# Antibody Fv design against the bacterial RQC P-site tRNA stabilizing factor

The starting design was an antibody Fv that sat across helices, strands and loops of the bacterial RQC P-site tRNA stabilizing factor, using both its heavy chain (HC) and light chain (LC). All structures and binding effects described here were computed, not measured.

Target sequence: MRLDKFLQLTGLIKRRTLAKELCDAGRVKVNGKVAKPATEIRVGDLIEGEVGWERWEVRVLQIPKGSVPSNRRSEFVEVIRQERISLWEEI

Starting design: VH: QVQLVESGGGVVQPGRSLRLSCASSGFTDNNGIMHWVRQPPGKGLEWVAFITYDGGNKYYSDSVKGRFTISRDNSKNTVYLQMNSLRAEDTALYYCARETGGFFYSTGFKYWGQGTLVTVSS VL: EIVLTQSPSSLSASVQDRVTITCRASQVIFDFLAWFQQKPGKAPKLLIYAVYDLQSGVPSRFRGSGSGTDFTLTISSLQPEDFATYYCQQNWSPHITFGGGTKVDIK

Here is the predicted structure of the unmutated complex.
Amino acid sequence: MRLDKFLQLTGLIKRRTLAKELCDAGRVKVNGKVAKPATEIRVGDLIEGEVGWERWEVRVLQIPKGSVPSNRRSEFVEVIRQERISLWEEI
Amino acid sequence: QVQLVESGGGVVQPGRSLRLSCASSGFTDNNGIMHWVRQPPGKGLEWVAFITYDGGNKYYSDSVKGRFTISRDNSKNTVYLQMNSLRAEDTALYYCARETGGFFYSTGFKYWGQGTLVTVSS
Amino acid sequence: EIVLTQSPSSLSASVQDRVTITCRASQVIFDFLAWFQQKPGKAPKLLIYAVYDLQSGVPSRFRGSGSGTDFTLTISSLQPEDFATYYCQQNWSPHITFGGGTKVDIK
């Protein structure tokens, strides 16, 4: 499954077009590498996002067949980290 | 049921200090980000500062950085803005606002107080 | 700092008019844009977050659109209660900024 579709179906990124834009801006990594919207996602993959001032890291548990309700997201991704980024200690 | 109430505004001379308070009630979540937003009379909105629930992240606009300090006391459900070295351009109605959030993104500044007026004049 | 430029700064309109307000960001902010309504003597009211998402209790005549740097608030049929000042706001950066506002007056 394409990364941009996976992000949208699981609700990690609200819209597929936003997922494409964030991938193209280098804000999403798969297995430690900056990923393209078309990157194929497989079970066991590690996905990292840096979106606005939120940083998250998830592991793929299964590939969805359609939109995933927020109360079932944990069946498809394991949230490893989720934090607001401490952006910049202002000097 | 949900309420934000600012207090501590007043008239002060330039170079003086003031402490604003924002008391909150009726909230059941612990992940809200609290903001100060000010509005000079007859002018637009200007963001001032925010603080995360755990106090771990604090951010200031460039216009107040180094002079203002945001803090919170969660045992009192209160956020503070310590305003030092006040200038005439700090004259404004000061609102507190609560940003609501989802798991992966903000859902905006849904809740606002009524504001407390700060006037800095000689 | 991300600068938001609203236009127009003011407009006059009649009830039932279609009203369009624009907000331009000085850099790409993706979908991290909100719209607020403010009436005289009142706190701002959230209308729209994430460009498109209507806040609960906000009438469907309000619509947000745009992406990247160019955003629009549209009121499809202006009502008497819609005469107010409107602000855009970005939260892509933790250094949050508002647009300069657009005052919508009775024609």

Numbering is sequential along each chain, and residues without an HC or LC label belong to the target. Target Trp53 lay against HC Ile33, HC Phe50 and LC Pro94, while HC Phe104 rested on Leu12, Trp56, Arg73 and Gln82. LC Phe30 covered the helix bearing Leu18, Glu21, Leu22 and Ala25, with LC Phe32 and LC Trp92 nearby on Val51 and Gly52. LC Tyr52 leaned on Arg15. Salt bridges joined LC Asp31 to Arg15, LC Asp53 to Lys14 and HC Lys65 to Glu90.

Mutant 1. Changing LC Phe30 to Trp, LC Asp53 to Trp and LC Ser93 to Tyr left predicted affinity about level with the start. LC Trp30 covered the same helix residues, and LC Tyr93 reached Gly52, Trp53 and Ile85. The pose shifted, gaining a salt bridge to Arg84 but losing those to Lys14 and Glu90, so gains and losses may have cancelled.

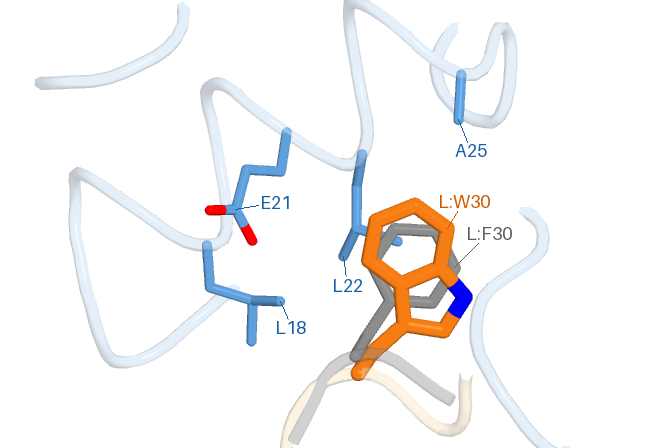
LC Phe30 to Trp beside Leu18, Glu21, Leu22 and Ala25, with the old side chain gray, the new one orange and target residues blue. The close-ups each come from a single predicted structure, whose polar contacts are dashed; a bond that most other predictions lack is treated as absent in the text.

Mutant 2. HC Tyr59 to Gln scored about the same as the start, which remained the running best. The tyrosine had only grazed the target's C-terminal stretch. Glutamine settled against Leu87, but HC Lys65 lost its hold on Glu90.

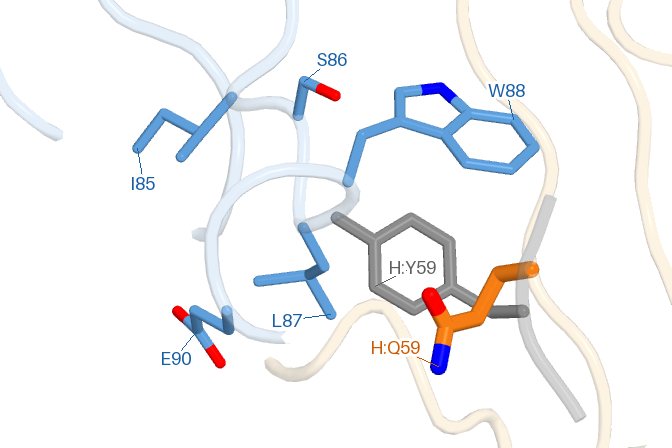
HC Tyr59 to Gln, with target Ile85, Ser86, Leu87, Trp88 and Glu90.

Mutant 3. With HC Gly101 to Tyr, the modelled interface improved, and this became the running best. Glycine had made no lasting contact, whereas the ring lay against Arg84, a pairing that suits arginine's flat guanidinium group. HC Phe103 also gained Leu12 and Arg73, and HC Tyr105 gained Lys14, suggesting that more of CDR-H3 was well seated.

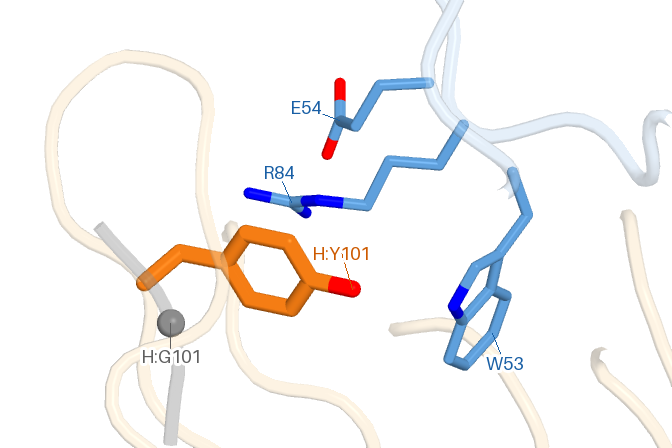
HC Gly101 to Tyr, with target Trp53, Glu54 and Arg84.

Mutant 4. HC Phe103 to Ser, HC Phe104 to Tyr and LC Asn91 to Glu were together computed to be neutral. HC Ser103 traded the ring's packing for a hydrogen bond to Arg73, HC Tyr104 stayed on Leu12 and Trp56, and LC Glu91 kept the backbone hydrogen bond to Trp53. The polar contact may have offset the lost packing.

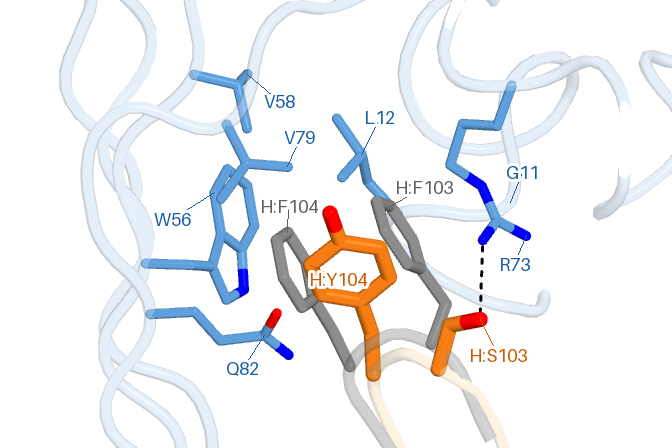
HC Phe104 to Tyr and HC Phe103 to Ser, near target Leu12, Trp56, Arg73 and Gln82.

Mutant 5. LC Pro94 to Ala scored level with the running best and was not kept. Proline had touched Trp53, Ser86 and Trp88, while the smaller alanine retained only Trp53. The outer contacts therefore appeared dispensable.

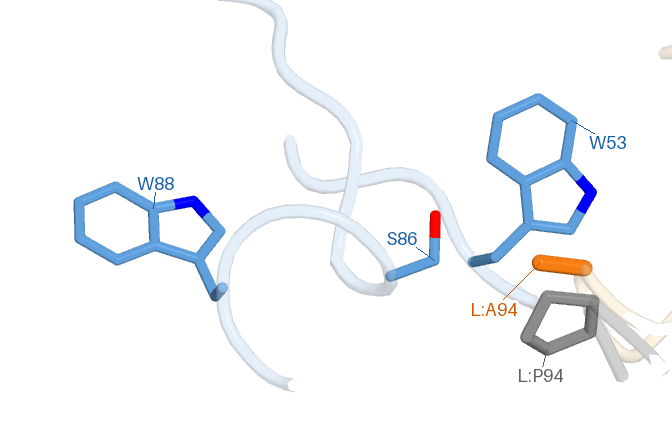
LC Pro94 to Ala, with target Trp53, Ser86 and Trp88.

Mutant 6. With HC Tyr105 to Ile and LC Tyr52 to Thr, predicted affinity decreased. The rings had rested on Lys14 and Arg15, respectively, and their replacements made little or no contact. Short, branched side chains probably lacked the reach for this basic patch, though neither change was tested alone.

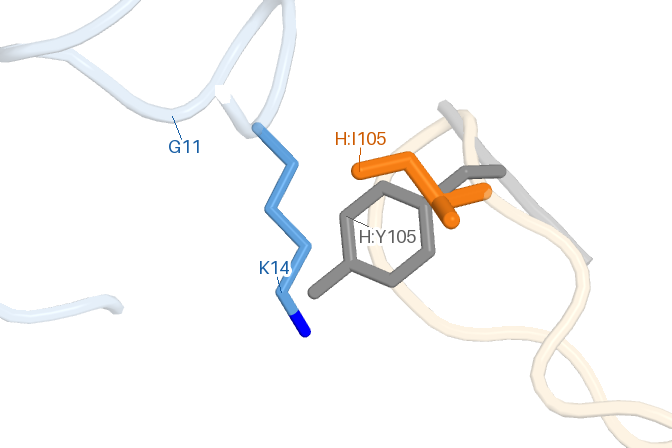
HC Tyr105 to Ile, with target Gly11 and Lys14.

Mutant 7. HC Gly108 to Pro with LC Tyr52 to Ser underperformed in silico. Serine only brushed Arg15, where tyrosine had packed. HC position 108 had no stable contact either way, but HC Phe103 lost Leu12 and HC Phe104 lost Val58, so proline may have distorted the loop.

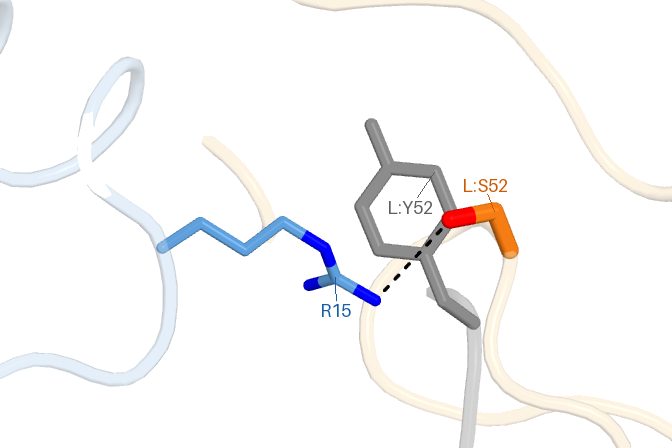
LC Tyr52 to Ser, with target Arg15.

Mutant 8. HC Tyr59 to Ser and LC Gln27 to Glu made no appreciable difference to predicted affinity. The first gave up Ser86 and Glu90, and the second gave up Trp88, while LC Pro94 picked up Leu87. These C-terminal contacts seemed to contribute little.

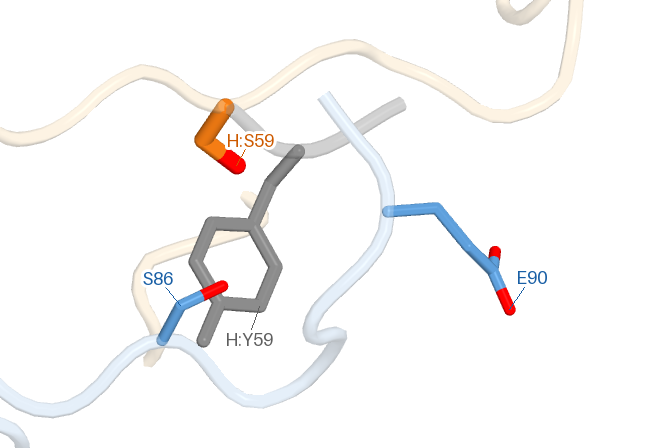
HC Tyr59 to Ser, with target Ser86 and Glu90.

Mutant 9. HC Phe103 to Gln with HC Tyr105 to Glu scored above the running best, and both changes were carried forward. HC Gln103 replaced largely nonpolar packing with a hydrogen bond to Arg73 and added a backbone hydrogen bond to Arg84. HC Glu105 still lay along Lys14 and now formed a salt bridge with it. Polar partners plausibly suited these basic residues better than rings, although new HC contacts with Ile85 may also have helped.

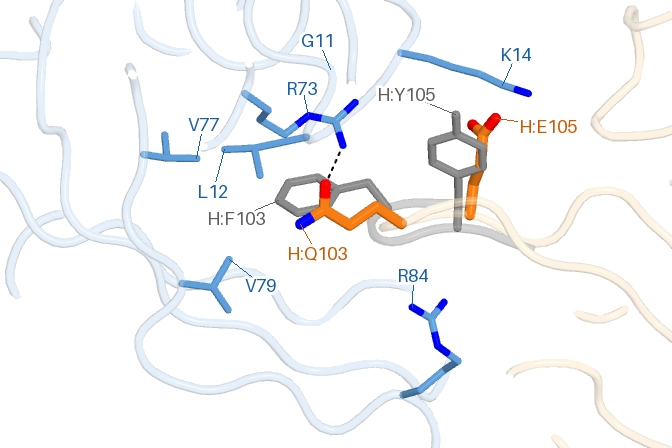
HC Phe103 to Gln and HC Tyr105 to Glu, near target Leu12, Lys14, Arg73 and Arg84.

Mutant 10. On changing HC Ile33 to Val and HC Gln103 to Pro, the modelled interface deteriorated. The shorter valine kept Trp53 but lost Ile85. Proline, which has neither a polar side chain nor a backbone NH, gave up the hydrogen bonds to Arg73 and Arg84. Either change could have contributed.

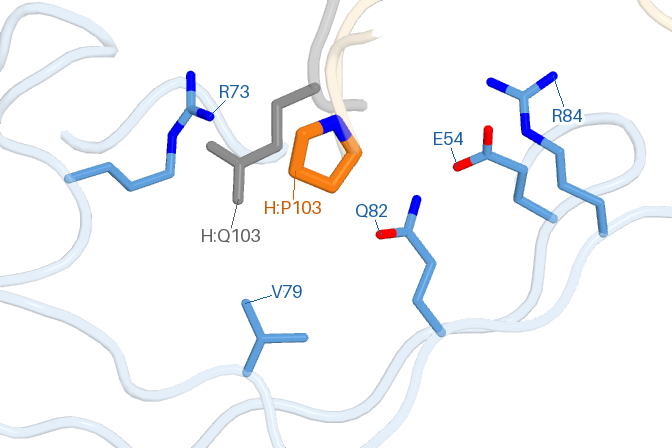
HC Gln103 to Pro, near target Arg73, Gln82 and Arg84.

Mutant 11. LC His95 to Arg was neutral in silico, leaving mutant 9 as the running best. Histidine had scarcely reached Glu90, and arginine formed no lasting contact despite its complementary charge.

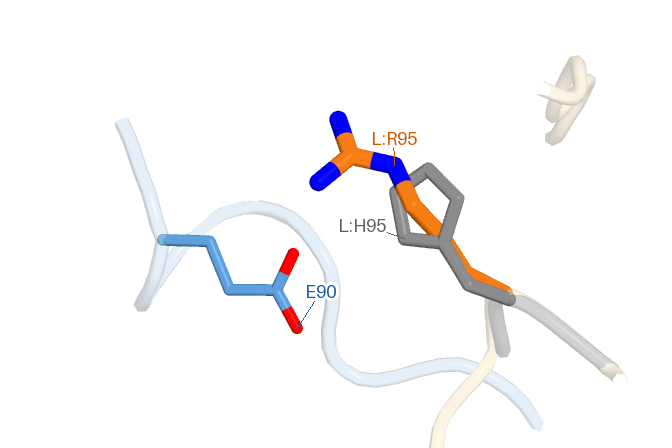
LC His95 to Arg, with target Glu90.

Mutant 12. LC Tyr52 to Asp, LC Pro94 to Ala and LC His95 to Arg scored far below the running best. Aspartate replaced ring packing on Arg15 with salt bridges to Lys14 and Arg15. However, LC Ala94 nearly lost Trp53, LC Arg95 found no partner, and HC contacts with Ile85 and Glu90 fell away. The new charge pairs apparently could not compensate.

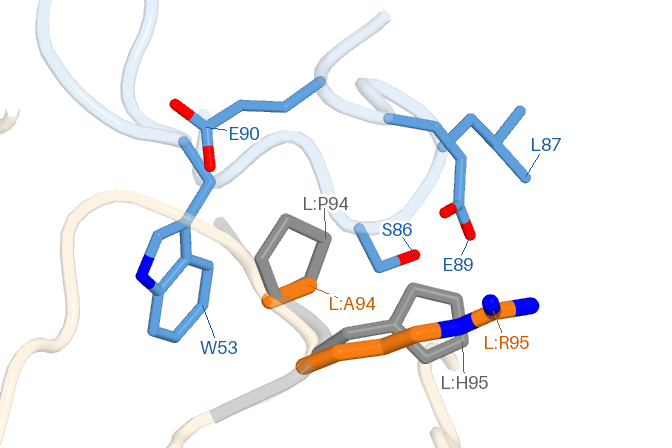
LC Pro94 to Ala and LC His95 to Arg, near target Trp53, Ser86, Leu87 and Glu90.

Mutant 13. HC Thr107 to Leu, LC Tyr52 to Asp and LC Ile96 to Tyr left predicted affinity essentially unchanged. HC position 107 stayed out of contact, LC Asp52 paired with Arg15, and LC Tyr96 reached Trp53, which isoleucine had not. That added packing may have balanced the loss of the ring on Arg15 and of HC packing on Ile85.

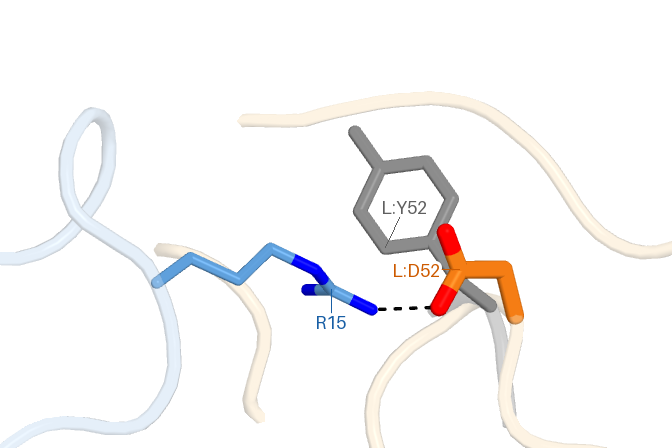
LC Tyr52 to Asp, with target Arg15.

Mutant 14. HC Gly102 to Arg, HC Phe104 to Met and LC Asp31 to Phe were computed to be highly unfavorable. The original residues had supplied a backbone hydrogen bond to Arg84, aromatic packing on Leu12 and Trp56, and contact with Leu18, respectively. The mutant could not be placed reliably on the target, so contacts could not identify the cause.

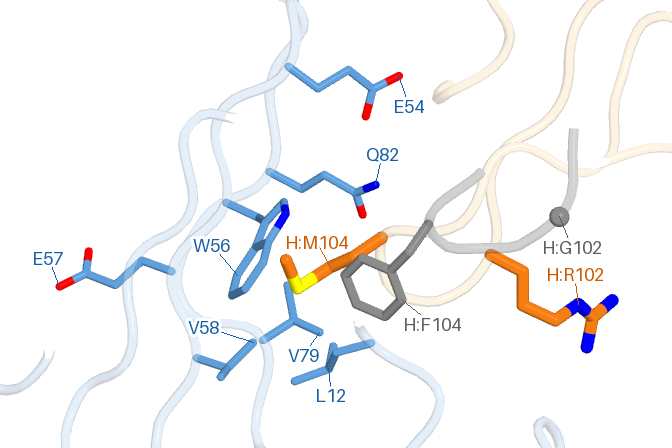
HC Phe104 to Met and HC Gly102 to Arg, near target Leu12, Glu54, Trp56 and Gln82.

Mutant 15. LC Pro94 to Ala, LC His95 to Arg and LC Ile96 to Tyr outperformed the running best in silico and replaced it. LC Ala94 kept Trp53, LC Tyr96 joined it there, and LC Trp92 gained a backbone-to-backbone hydrogen bond with the same residue. LC Arg95 had no stable partner. The first two changes had been neutral singly, and the third had appeared in a neutral mutant, so the gain may reflect their combined fit around Trp53.

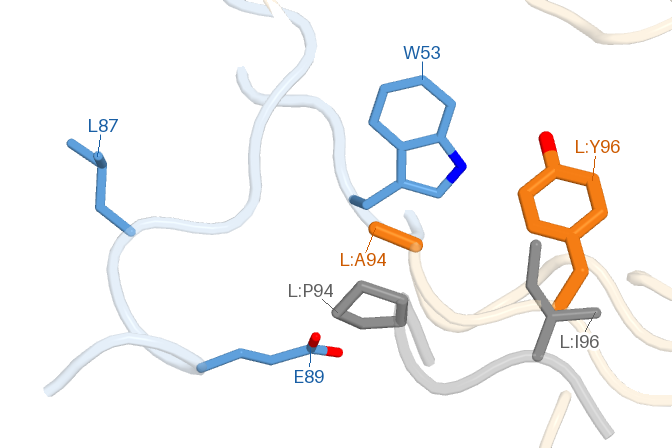
LC Pro94 to Ala and LC Ile96 to Tyr, with target Trp53, Leu87 and Glu89.

Mutant 16. With HC Gln103 to Pro, HC Ser106 to Leu and LC Tyr52 to Asp, predicted affinity decreased sharply. Leucine added contact with Trp53, and aspartate exchanged packing on Arg15 for a salt bridge. Proline lost the hydrogen bonds to Arg73 and Gln82, and HC Glu105 no longer lay along Lys14. A disturbed CDR-H3 was a likely contributor, as in mutant 10.

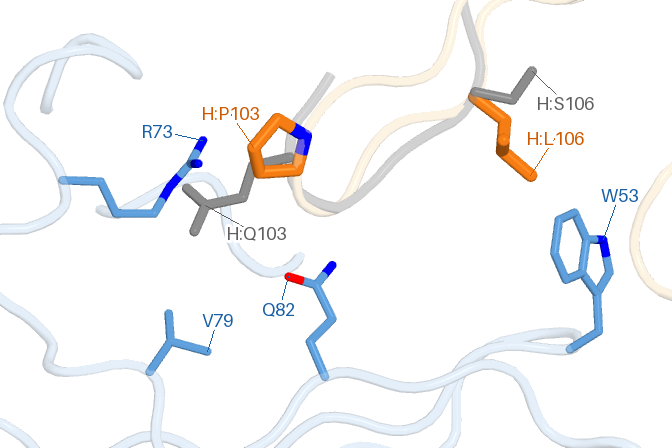
HC Gln103 to Pro and HC Ser106 to Leu, with target Trp53, Arg73, Val79 and Gln82.

The best design overall was mutant 15, which scored far above the start and had a confidently predicted interface. It carried HC Gly101 to Tyr, HC Phe103 to Gln, HC Tyr105 to Glu, LC Pro94 to Ala, LC His95 to Arg and LC Ile96 to Tyr.

Final design: VH: QVQLVESGGGVVQPGRSLRLSCASSGFTDNNGIMHWVRQPPGKGLEWVAFITYDGGNKYYSDSVKGRFTISRDNSKNTVYLQMNSLRAEDTALYYCARETYGQFESTGFKYWGQGTLVTVSS VL: EIVLTQSPSSLSASVQDRVTITCRASQVIFDFLAWFQQKPGKAPKLLIYAVYDLQSGVPSRFRGSGSGTDFTLTISSLQPEDFATYYCQQNWSARYTFGGGTKVDIK

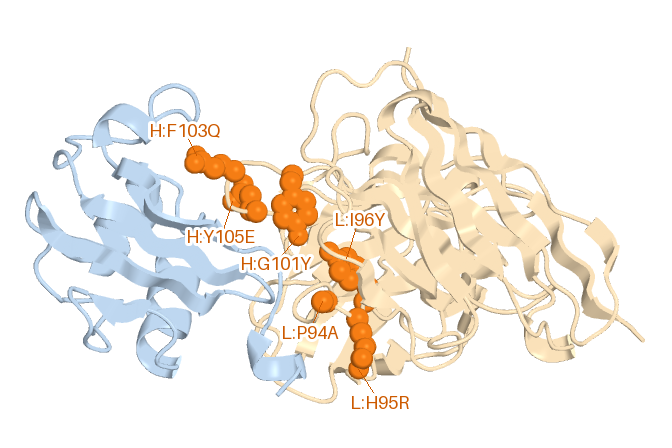
The final complex, with the target pale blue, the binder pale orange and side chains that differ from the start as orange spheres.

The predictions favored a CDR-H3 matched to the target's basic residues: an aromatic at HC 101 on Arg84, a hydrogen-bonding side chain at HC 103 for Arg73, and an acid at HC 105 for Lys14. Only the first was isolated as a single change. They also favored surrounding Trp53 with HC Ile33, HC Phe50, LC Ala94 and LC Tyr96. Every running best kept aromatics at HC 104 on Leu12 and Trp56, at LC 30, LC 32 and LC 92 over the helix and Val51, and at LC 52 on Arg15.

On the evidence of combined changes, the predictions argued against proline at HC 103, small residues at LC 52, and the trio of HC Arg102, HC Met104 and LC Phe31. Even with its salt bridges, LC Asp52 appeared only in mutants that scored level or far below. Adjusting contacts with the target's tail, from Ser86 to Glu90, offered little predicted benefit.